The target is a lipoprotein, possibly just one domain of it: MKKFAVVLSVPLLLSACAYFQKNPDAGEPVTDTTTQRSVNDVVACLTQVATSHNAAFKSTAIPQGQMLDFGDSNIIKVRSDNGATTYRFYAGKRHVNNLWIETAGKTCAP

The starting binder is a nanobody, numbered sequentially along its chain: QVQLVESGGGLVQPGRSLRLSCAASGYTISDDLMAWYRQAPGKQRELVASILSDDMTAYADSVKGRFTISRDNGKNTVYLQMNSLKPEDTAVYYCNVAEKNYWGQGTQVTVSS

Predicted complex (target, then binder):
């Protein structure tokens, strides 16, 4: 009867540690704002803006939203929070081809 | 009607300087990401310099250290100071309001001995 207790406790503890280490709000954002648009509408808008700049991003699920990776440690986190959507931009390396990321929230998260 | 007018282009020898101006009318540029592009014959248009509304700047590697973008919001104008010009800087230079997709007509820069 001792054989069944070992399997379930170890995976849950590892998942909690991995979740904690992936804290999406650990850094200081350059932009921190709120919009009434949904997470999906914000992400769709960012896709259009990125396409207009011949750019793309990788989207990864995070608690209540999405993390958008534009490369060079330029990260946008978009989350549902209390009936609104938080929009946080974490600036990485800036280059002439990526400065538009600094202003995308004015368009996509008004 | 929104208009962007570039000026200050010309023919210069290698190693010389030029200052381009982009005067905006019908639109106030003080809150916008402004950019300079260039297009050489037979090449795609390339982004050379950008300036944010807080005056943070960035440059293409090919012009970094030689070109300086600046703005004067009182004159509603953006500048490109081009130092140590090279023959490969030969192009039509365009001013742009990035988020509005407003473009000027361009000004020719030719660097030749």
């Amino acid at each position: 009867m001792k054989k069944f207790a070992v399997v379930l406790s170890v995976p849950l503890l590892l998942s909690a540690c991995a979740y904690f280490q992936k804290n999406p709000d650990a850094g200081e954002p350059v932009t921190d704002t709120t919009t009434q648009r949904s997470v999906n509408d914000v992400v769709a808008c960012l896709t259009q803006v990125a396409t207009s700049h011949n750019a793309a991003f990788k989207s990864t699920a995070i608690p209540q939203g999405q993390m958008l990776d534009f490369g060079d440690s330029n990260i946008i986190k978009v989350r549902s929070d209390n009936g609104a959507t938080t929009y946080r931009f974490y600036a990485g390396k800036r280059h002439v081809n990526n400065l538009w990321i600094e202003t995308a929230g004015k368009t996509c998260a008004p | 009607q929104v208009q962007l007018v570039e000026s200050g282009g010309g023919l210069v020898q290698p190693g010389r300087s030029l200052r381009l101006s982009c005067a905006a009318s019908g639109y106030t540029i003080s809150d916008d990401l402004m950019a300079w592009y260039r297009q050489a014959p037979g090449k795609q248009r390339e982004l050379v310099a950008s300036i944010l509304s807080d005056d943070m700047t960035a440059y293409a590697d090919s012009v970094k250290g030689r070109f300086t973008i600046s703005r004067d919001n009182g004159k509603n104008t953006v500048y490109l100071q081009m130092n140590s010009l090279k023959p490969e800087d030969t192009a039509v230079y365009y001013c742009n309001v990035a988020e509005k997709n407003y473009w000027g007509q361009g000004t020719q820069v030719t660097v030749s001995s």

All structures and binding outcomes here are computed predictions, not measurements.

## Variant 1: A58E

The starting design is the first baseline. Its Ala58, in CDR2, rests against the target's His95, Val96 and Leu99. When A58E is introduced, predicted binding declines. The variant cannot be placed on the target with confidence. Glutamate is longer and charged, and probably fits poorly where a methyl group met largely nonpolar surface.

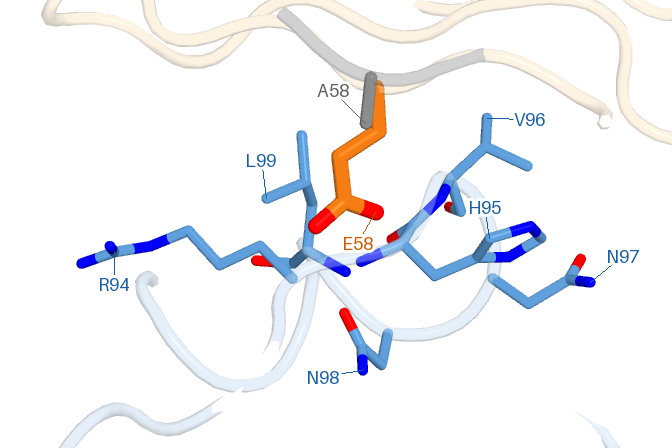
A58E overlaid on the baseline pose near target His95, Val96 and Leu99, with the old side chain gray, the new one orange and target residues blue. Throughout, dashed lines are the polar contacts of just the one model drawn; the discussion ignores those that don't recur across predictions.

## Variant 2: S50T/L52F/S53N

In CDR2, Ser50 grazes the target's Val96 and Leu99, Leu52 lies against its Leu99 and Glu102, and Ser53 brushes its Lys106. What S50T/L52F/S53N does to predicted binding, relative to the baseline, is reduce it. No reliable pose emerges. All three side chains grow, so crowding is plausible, but no single substitution can be blamed.

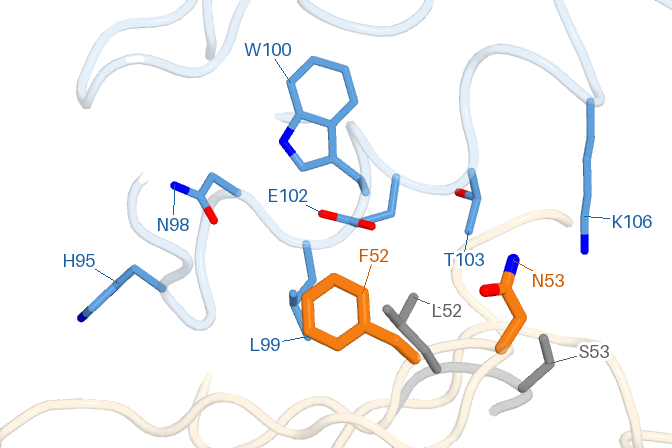
L52F and S53N overlaid on the baseline pose near target Leu99, Glu102 and Lys106.

## Variant 3: S50K/S53E/A98Y

The same two lightly engaged serines change along with the binder's Ala98, a CDR3 residue with no steady target contact. Here S50K/S53E/A98Y lowers predicted binding, and the pose is uncertain. Lysine may bring an unwelcome charge beside the target's Val96 and Leu99, although either accompanying substitution could also be responsible.

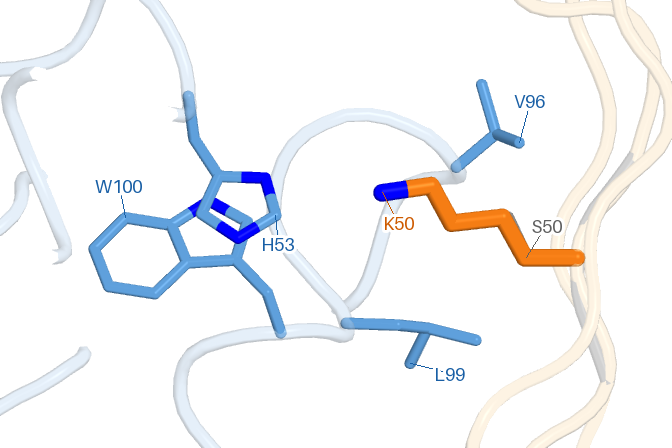
S50K overlaid on the baseline pose near target Val96, Leu99 and Trp100.

## Variant 4: L33I/L52T/A58P

Leu33, in CDR1, sits against the target's Leu99 and Trp100, while the binder's Leu52 and Ala58 also meet target Leu99. When L33I/L52T/A58P enters the baseline, modelled binding declines. No dependable arrangement is found. Reshaping three neighbors of one target leucine may spoil their shared fit.

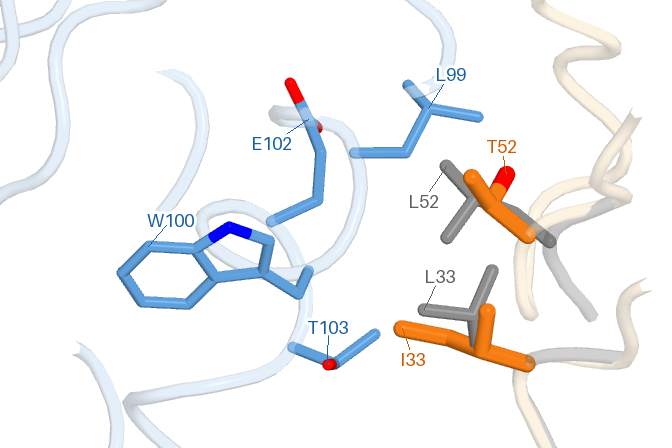
L33I and L52T overlaid on the baseline pose near target Leu99, Trp100 and Glu102.

## Variant 5: M56N

Met56, in CDR2, leans on the target's Arg94. The effect of M56N on predicted binding is to reduce it, leaving the binder without a trustworthy pose. Arginine has a hydrocarbon stem beneath its charged tip, and short, polar asparagine probably covers that stem less well than methionine does.

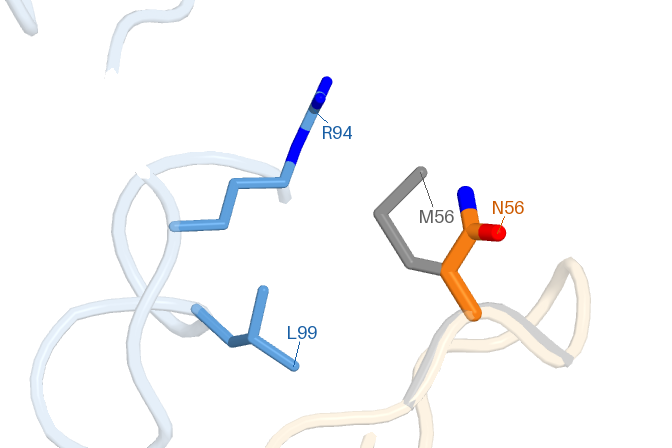
M56N overlaid on the baseline pose near target Arg94 and Leu99.

## Variant 6: T57L

Thr57, in CDR2, makes only slight contact with the target's Leu99. Here T57L raises predicted binding greatly and becomes the baseline.

Leu57 itself still only grazes that residue, but its neighbors shift. The binder's Met56 gains target Leu99 and Glu102, its Leu52 trades those two for Thr103, and its Ala58 loses Leu99. The benefit may therefore be indirect, arising from how CDR2 settles against the target helix.

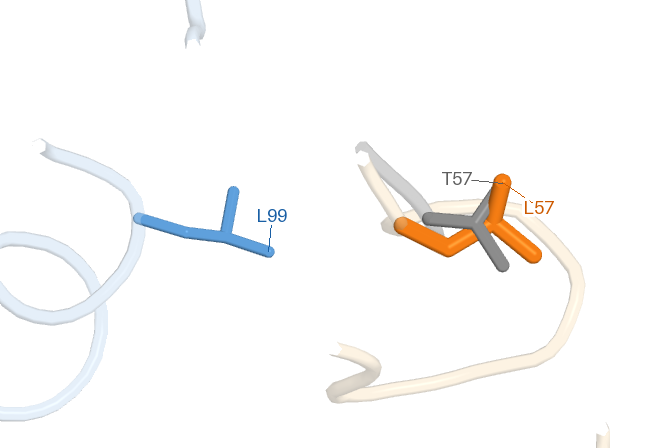
T57L beside target Leu99.

## Variant 7: M56I

The binder's Met56 now rests on the target's Leu99 and Glu102. When M56I is introduced, predicted binding improves, and this variant becomes the baseline. Ile56 keeps both contacts and also meets target Arg94. Isoleucine is nonpolar like methionine but branched and less flexible, so it may fill this space with less freedom lost on binding.

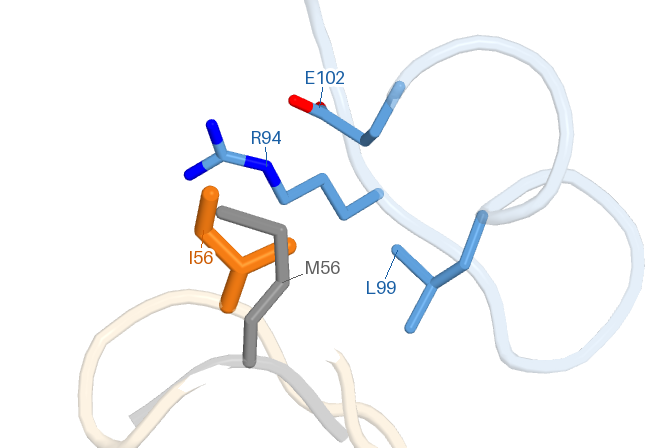
M56I among target Arg94, Leu99 and Glu102.

## Variant 8: L52P

In this baseline, the binder's Leu52 lies against the target's Glu102 and Thr103. What L52P does to computed binding is reduce it sharply. The model offers no convincing placement. Proline has less reach, restricts the backbone and lacks an amide hydrogen, so it could both remove contact and distort CDR2.

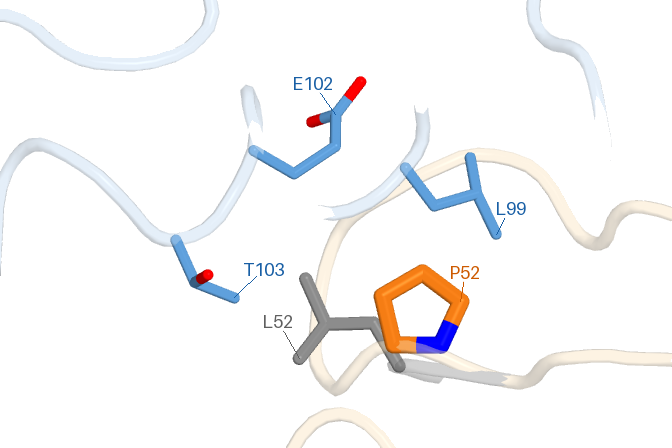
L52P overlaid on the baseline pose near target Leu99, Glu102 and Thr103.

## Variant 9: D55V

Asp55, in CDR2, just reaches the target's Arg94. Here D55V lowers predicted binding steeply, and no clear pose remains. So light a contact hardly explains the loss. Aspartate may attract the arginine at a distance, or support a turn that branched valine tolerates poorly.

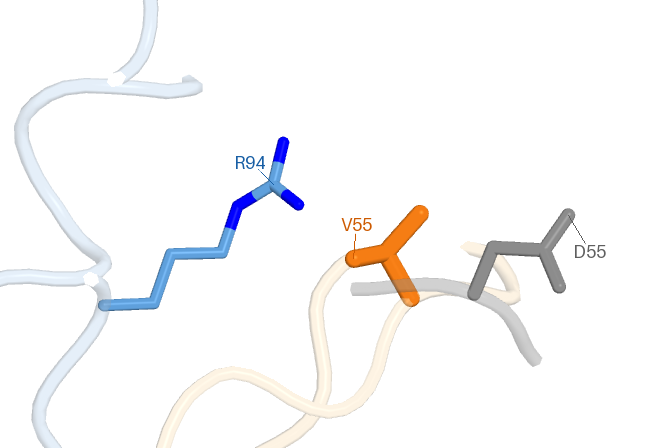
D55V overlaid on the baseline pose near target Arg94.

## Variant 10: L33I/S50Y/A58G

The binder's Leu33 meets target Leu99 and Trp100, its Ser50 now hydrogen-bonds to the backbone of Val96, and its Ala58 touches His95, Val96 and Leu99. When L33I/S50Y/A58G is introduced, predicted binding declines sharply, with no reliable pose. Tyrosine probably cannot reproduce serine's short-range bond, glycine removes a contacting methyl group, and isoleucine moves a branch. Their separate costs are unknown.

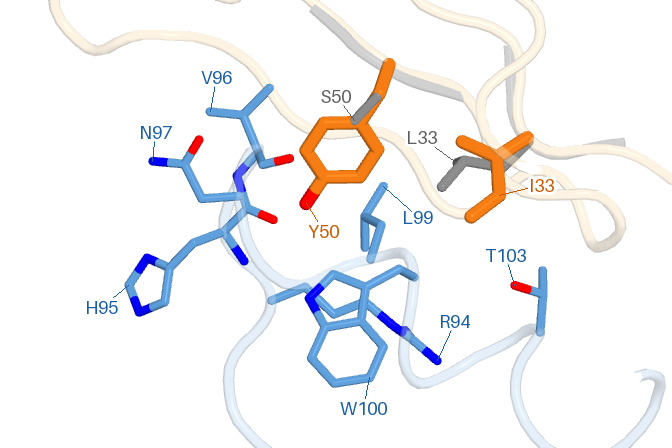
L33I and S50Y overlaid on the baseline pose near target Val96, Leu99 and Trp100.

## Variant 11: L33T

This variant changes only the binder's Leu33, the partner of target Leu99 and Trp100. The effect of L33T on expected binding is a large reduction. The binder's position becomes uncertain. Threonine is shorter and carries a hydroxyl, so it likely leaves these two hydrophobic residues poorly covered.

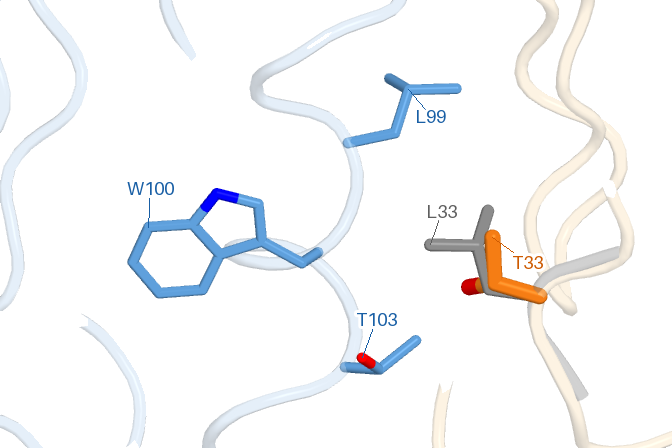
L33T overlaid on the baseline pose near target Leu99 and Trp100.

## Variant 12: L33W

The same leucine, facing target Leu99 and Trp100, becomes a large aromatic residue. Here L33W lowers predicted binding greatly. Trp33 retains both contacts and adds target Thr103, so lost contact is not the explanation. Taken with the threonine result, this suggests a site that needs leucine's size and shape as well as its nonpolar character.

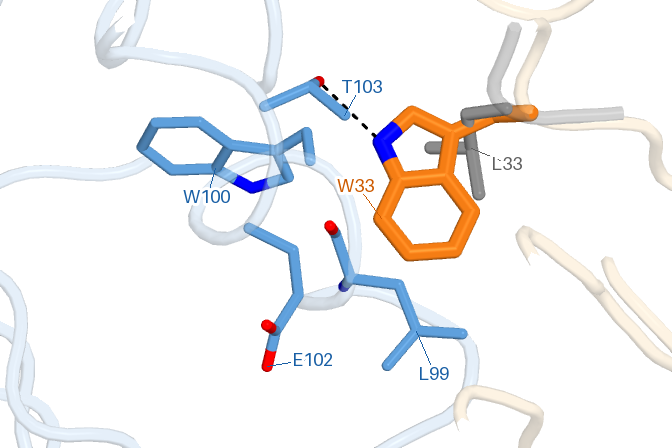
L33W beside target Leu99, Trp100 and Thr103.

## Variant 13: E99Y

The binder's Glu99, in CDR3, rests against the target's Thr103 and hydrogen-bonds to it. When E99Y is introduced, modelled binding declines steeply. Yet Tyr99 contacts target His53 and Trp100, and hydrogen-bonds to both Thr103 and the Trp100 backbone. These contacts do not account for the result; the missing negative charge or the ring's bulk may matter more.

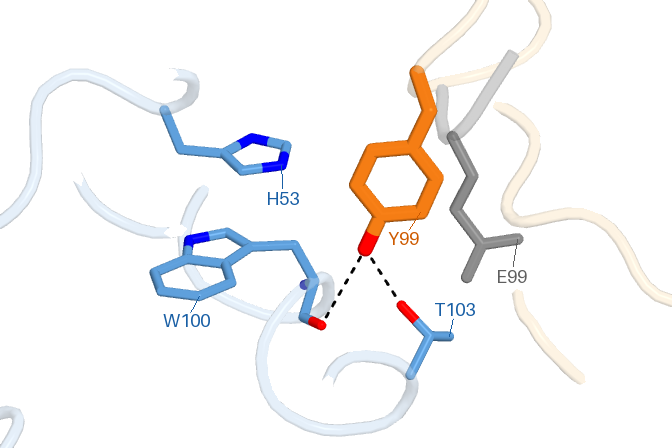
E99Y among target His53, Trp100 and Thr103.

## Variant 14: Y59L

Tyr59, in CDR2, only skims the target's Val96. What Y59L does to predicted binding is cut it severely, and no confident placement survives. That slight contact explains little. The aromatic ring may instead brace the nanobody's own structure next to Ala58.

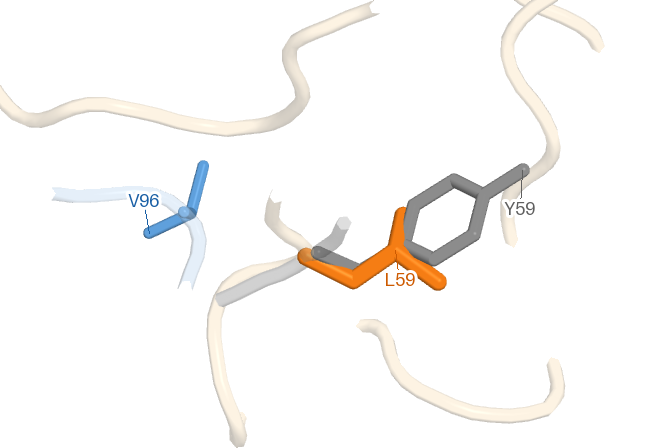
Y59L overlaid on the baseline pose near target Val96.

## Variant 15: L52I

The binder's Leu52 contacts the target's Glu102 and Thr103. Here L52I keeps predicted binding about steady, and the baseline retains leucine. Ile52 meets the same two residues. Unlike proline, it preserves both nonpolar bulk and an ordinary backbone, which appears to be enough.

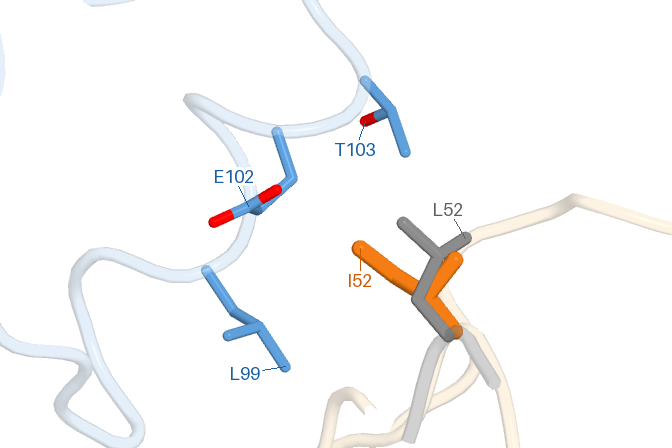
L52I beside target Glu102 and Thr103.

## Variant 16: E99R

The binder's Glu99, hydrogen-bonded to target Thr103, takes the opposite charge. When E99R is introduced, predicted binding declines. Arg99 loses the bond and only brushes target Thr103 and Thr107. Since both arginine and tyrosine fare worse than glutamate, this position may prefer an acidic side chain.

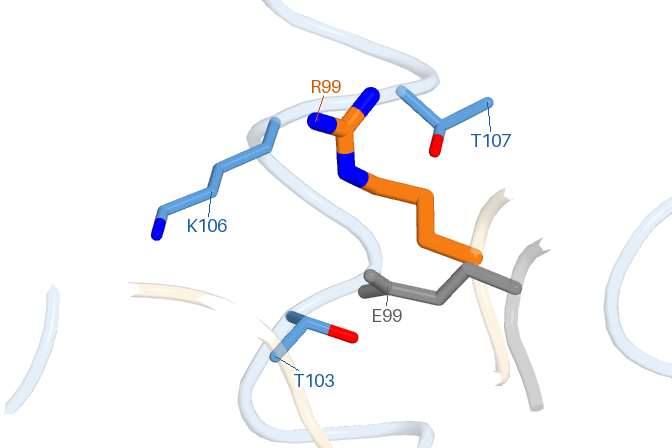
E99R near target Thr103, Lys106 and Thr107.

## Variant 17: A98I/E99D/N101G

In CDR3, Ala98 and Asn101 have no steady target contacts, while Glu99 bonds to the target's Thr103. What A98I/E99D/N101G does to predicted binding is improve it, and all three substitutions join the baseline.

Asp99 switches partners, resting against target His53 and hydrogen-bonding to it. Ile98 lightly touches target His53 and Trp100, and Gly101 has no steady contact. The shorter acid may suit the histidine, but added nonpolar surface or altered loop flexibility could contribute, so the credit belongs to the set.

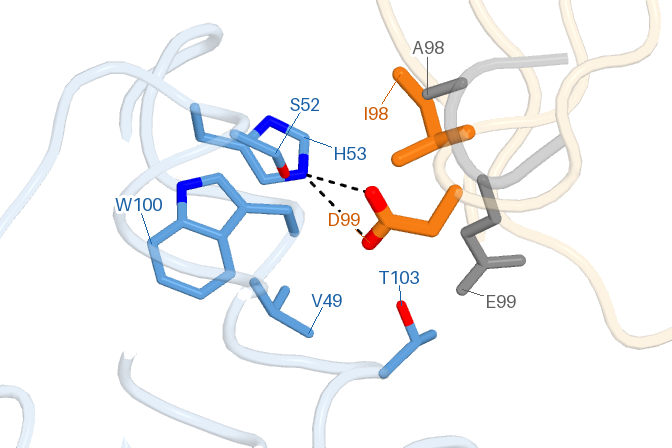
E99D and A98I near target His53, Trp100 and Thr103.

## Variant 18: I56Y

The binder's Ile56 touches the target's Arg94, Leu99 and Glu102. Here I56Y lowers predicted binding, so isoleucine stays. Tyr56 keeps the first two contacts but loses Glu102, which the binder's Leu52 picks up, and the binder's Ala58 loses target His95. The ring probably nudges CDR2 out of its preferred fit.

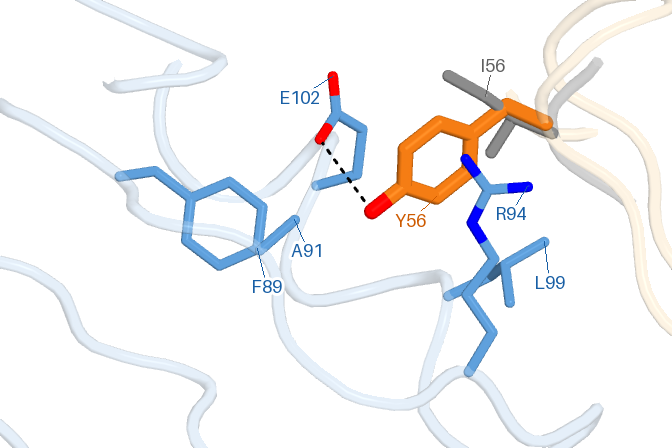
I56Y near target Arg94, Leu99 and Glu102.

## The resulting design

The best design carries M56I/T57L/A98I/E99D/N101G. It is predicted to bind far better than the start, with a confidently modelled interface.

Its sequence is: QVQLVESGGGLVQPGRSLRLSCAASGYTISDDLMAWYRQAPGKQRELVASILSDDILAYADSVKGRFTISRDNGKNTVYLQMNSLKPEDTAVYYCNVIDKGYWGQGTQVTVSS

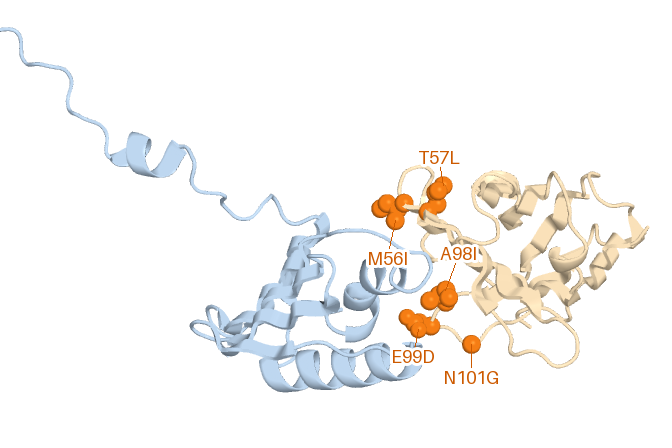
The whole final complex, with the target pale blue, the binder pale orange and side chains that differ from the start as orange spheres.

## What this target wants

The predictions favor a closely fitted nonpolar surface over the target's Arg94–Val96 loop and the helix that follows. On the binder, Leu33 covers target Leu99 and Trp100, and both smaller threonine and larger tryptophan fare far worse. Position 56 favors a compact aliphatic residue spanning target Arg94, Leu99 and Glu102, with isoleucine ahead of methionine, asparagine and tyrosine. Position 52 accepts leucine or isoleucine against target Thr103. Small Ala58 suits target His95 and Val96, and framework Leu47 also meets Val96. Leucine is strongly favored over threonine at binder position 57, apparently for its effect on neighbors.

Polar contacts complete the modelled interface. The binder's Asp99, accompanied by Ile98 and Gly101, hydrogen-bonds to target His53, and the backbone of its Asp31 bonds to target Lys106.

The predictions argue against proline at binder position 52, glutamate at 58, and tyrosine or arginine at 99. They also favor keeping the binder's Asp55 and Tyr59 despite their slight contacts, and they warn against adding bulk merely to touch more of the target.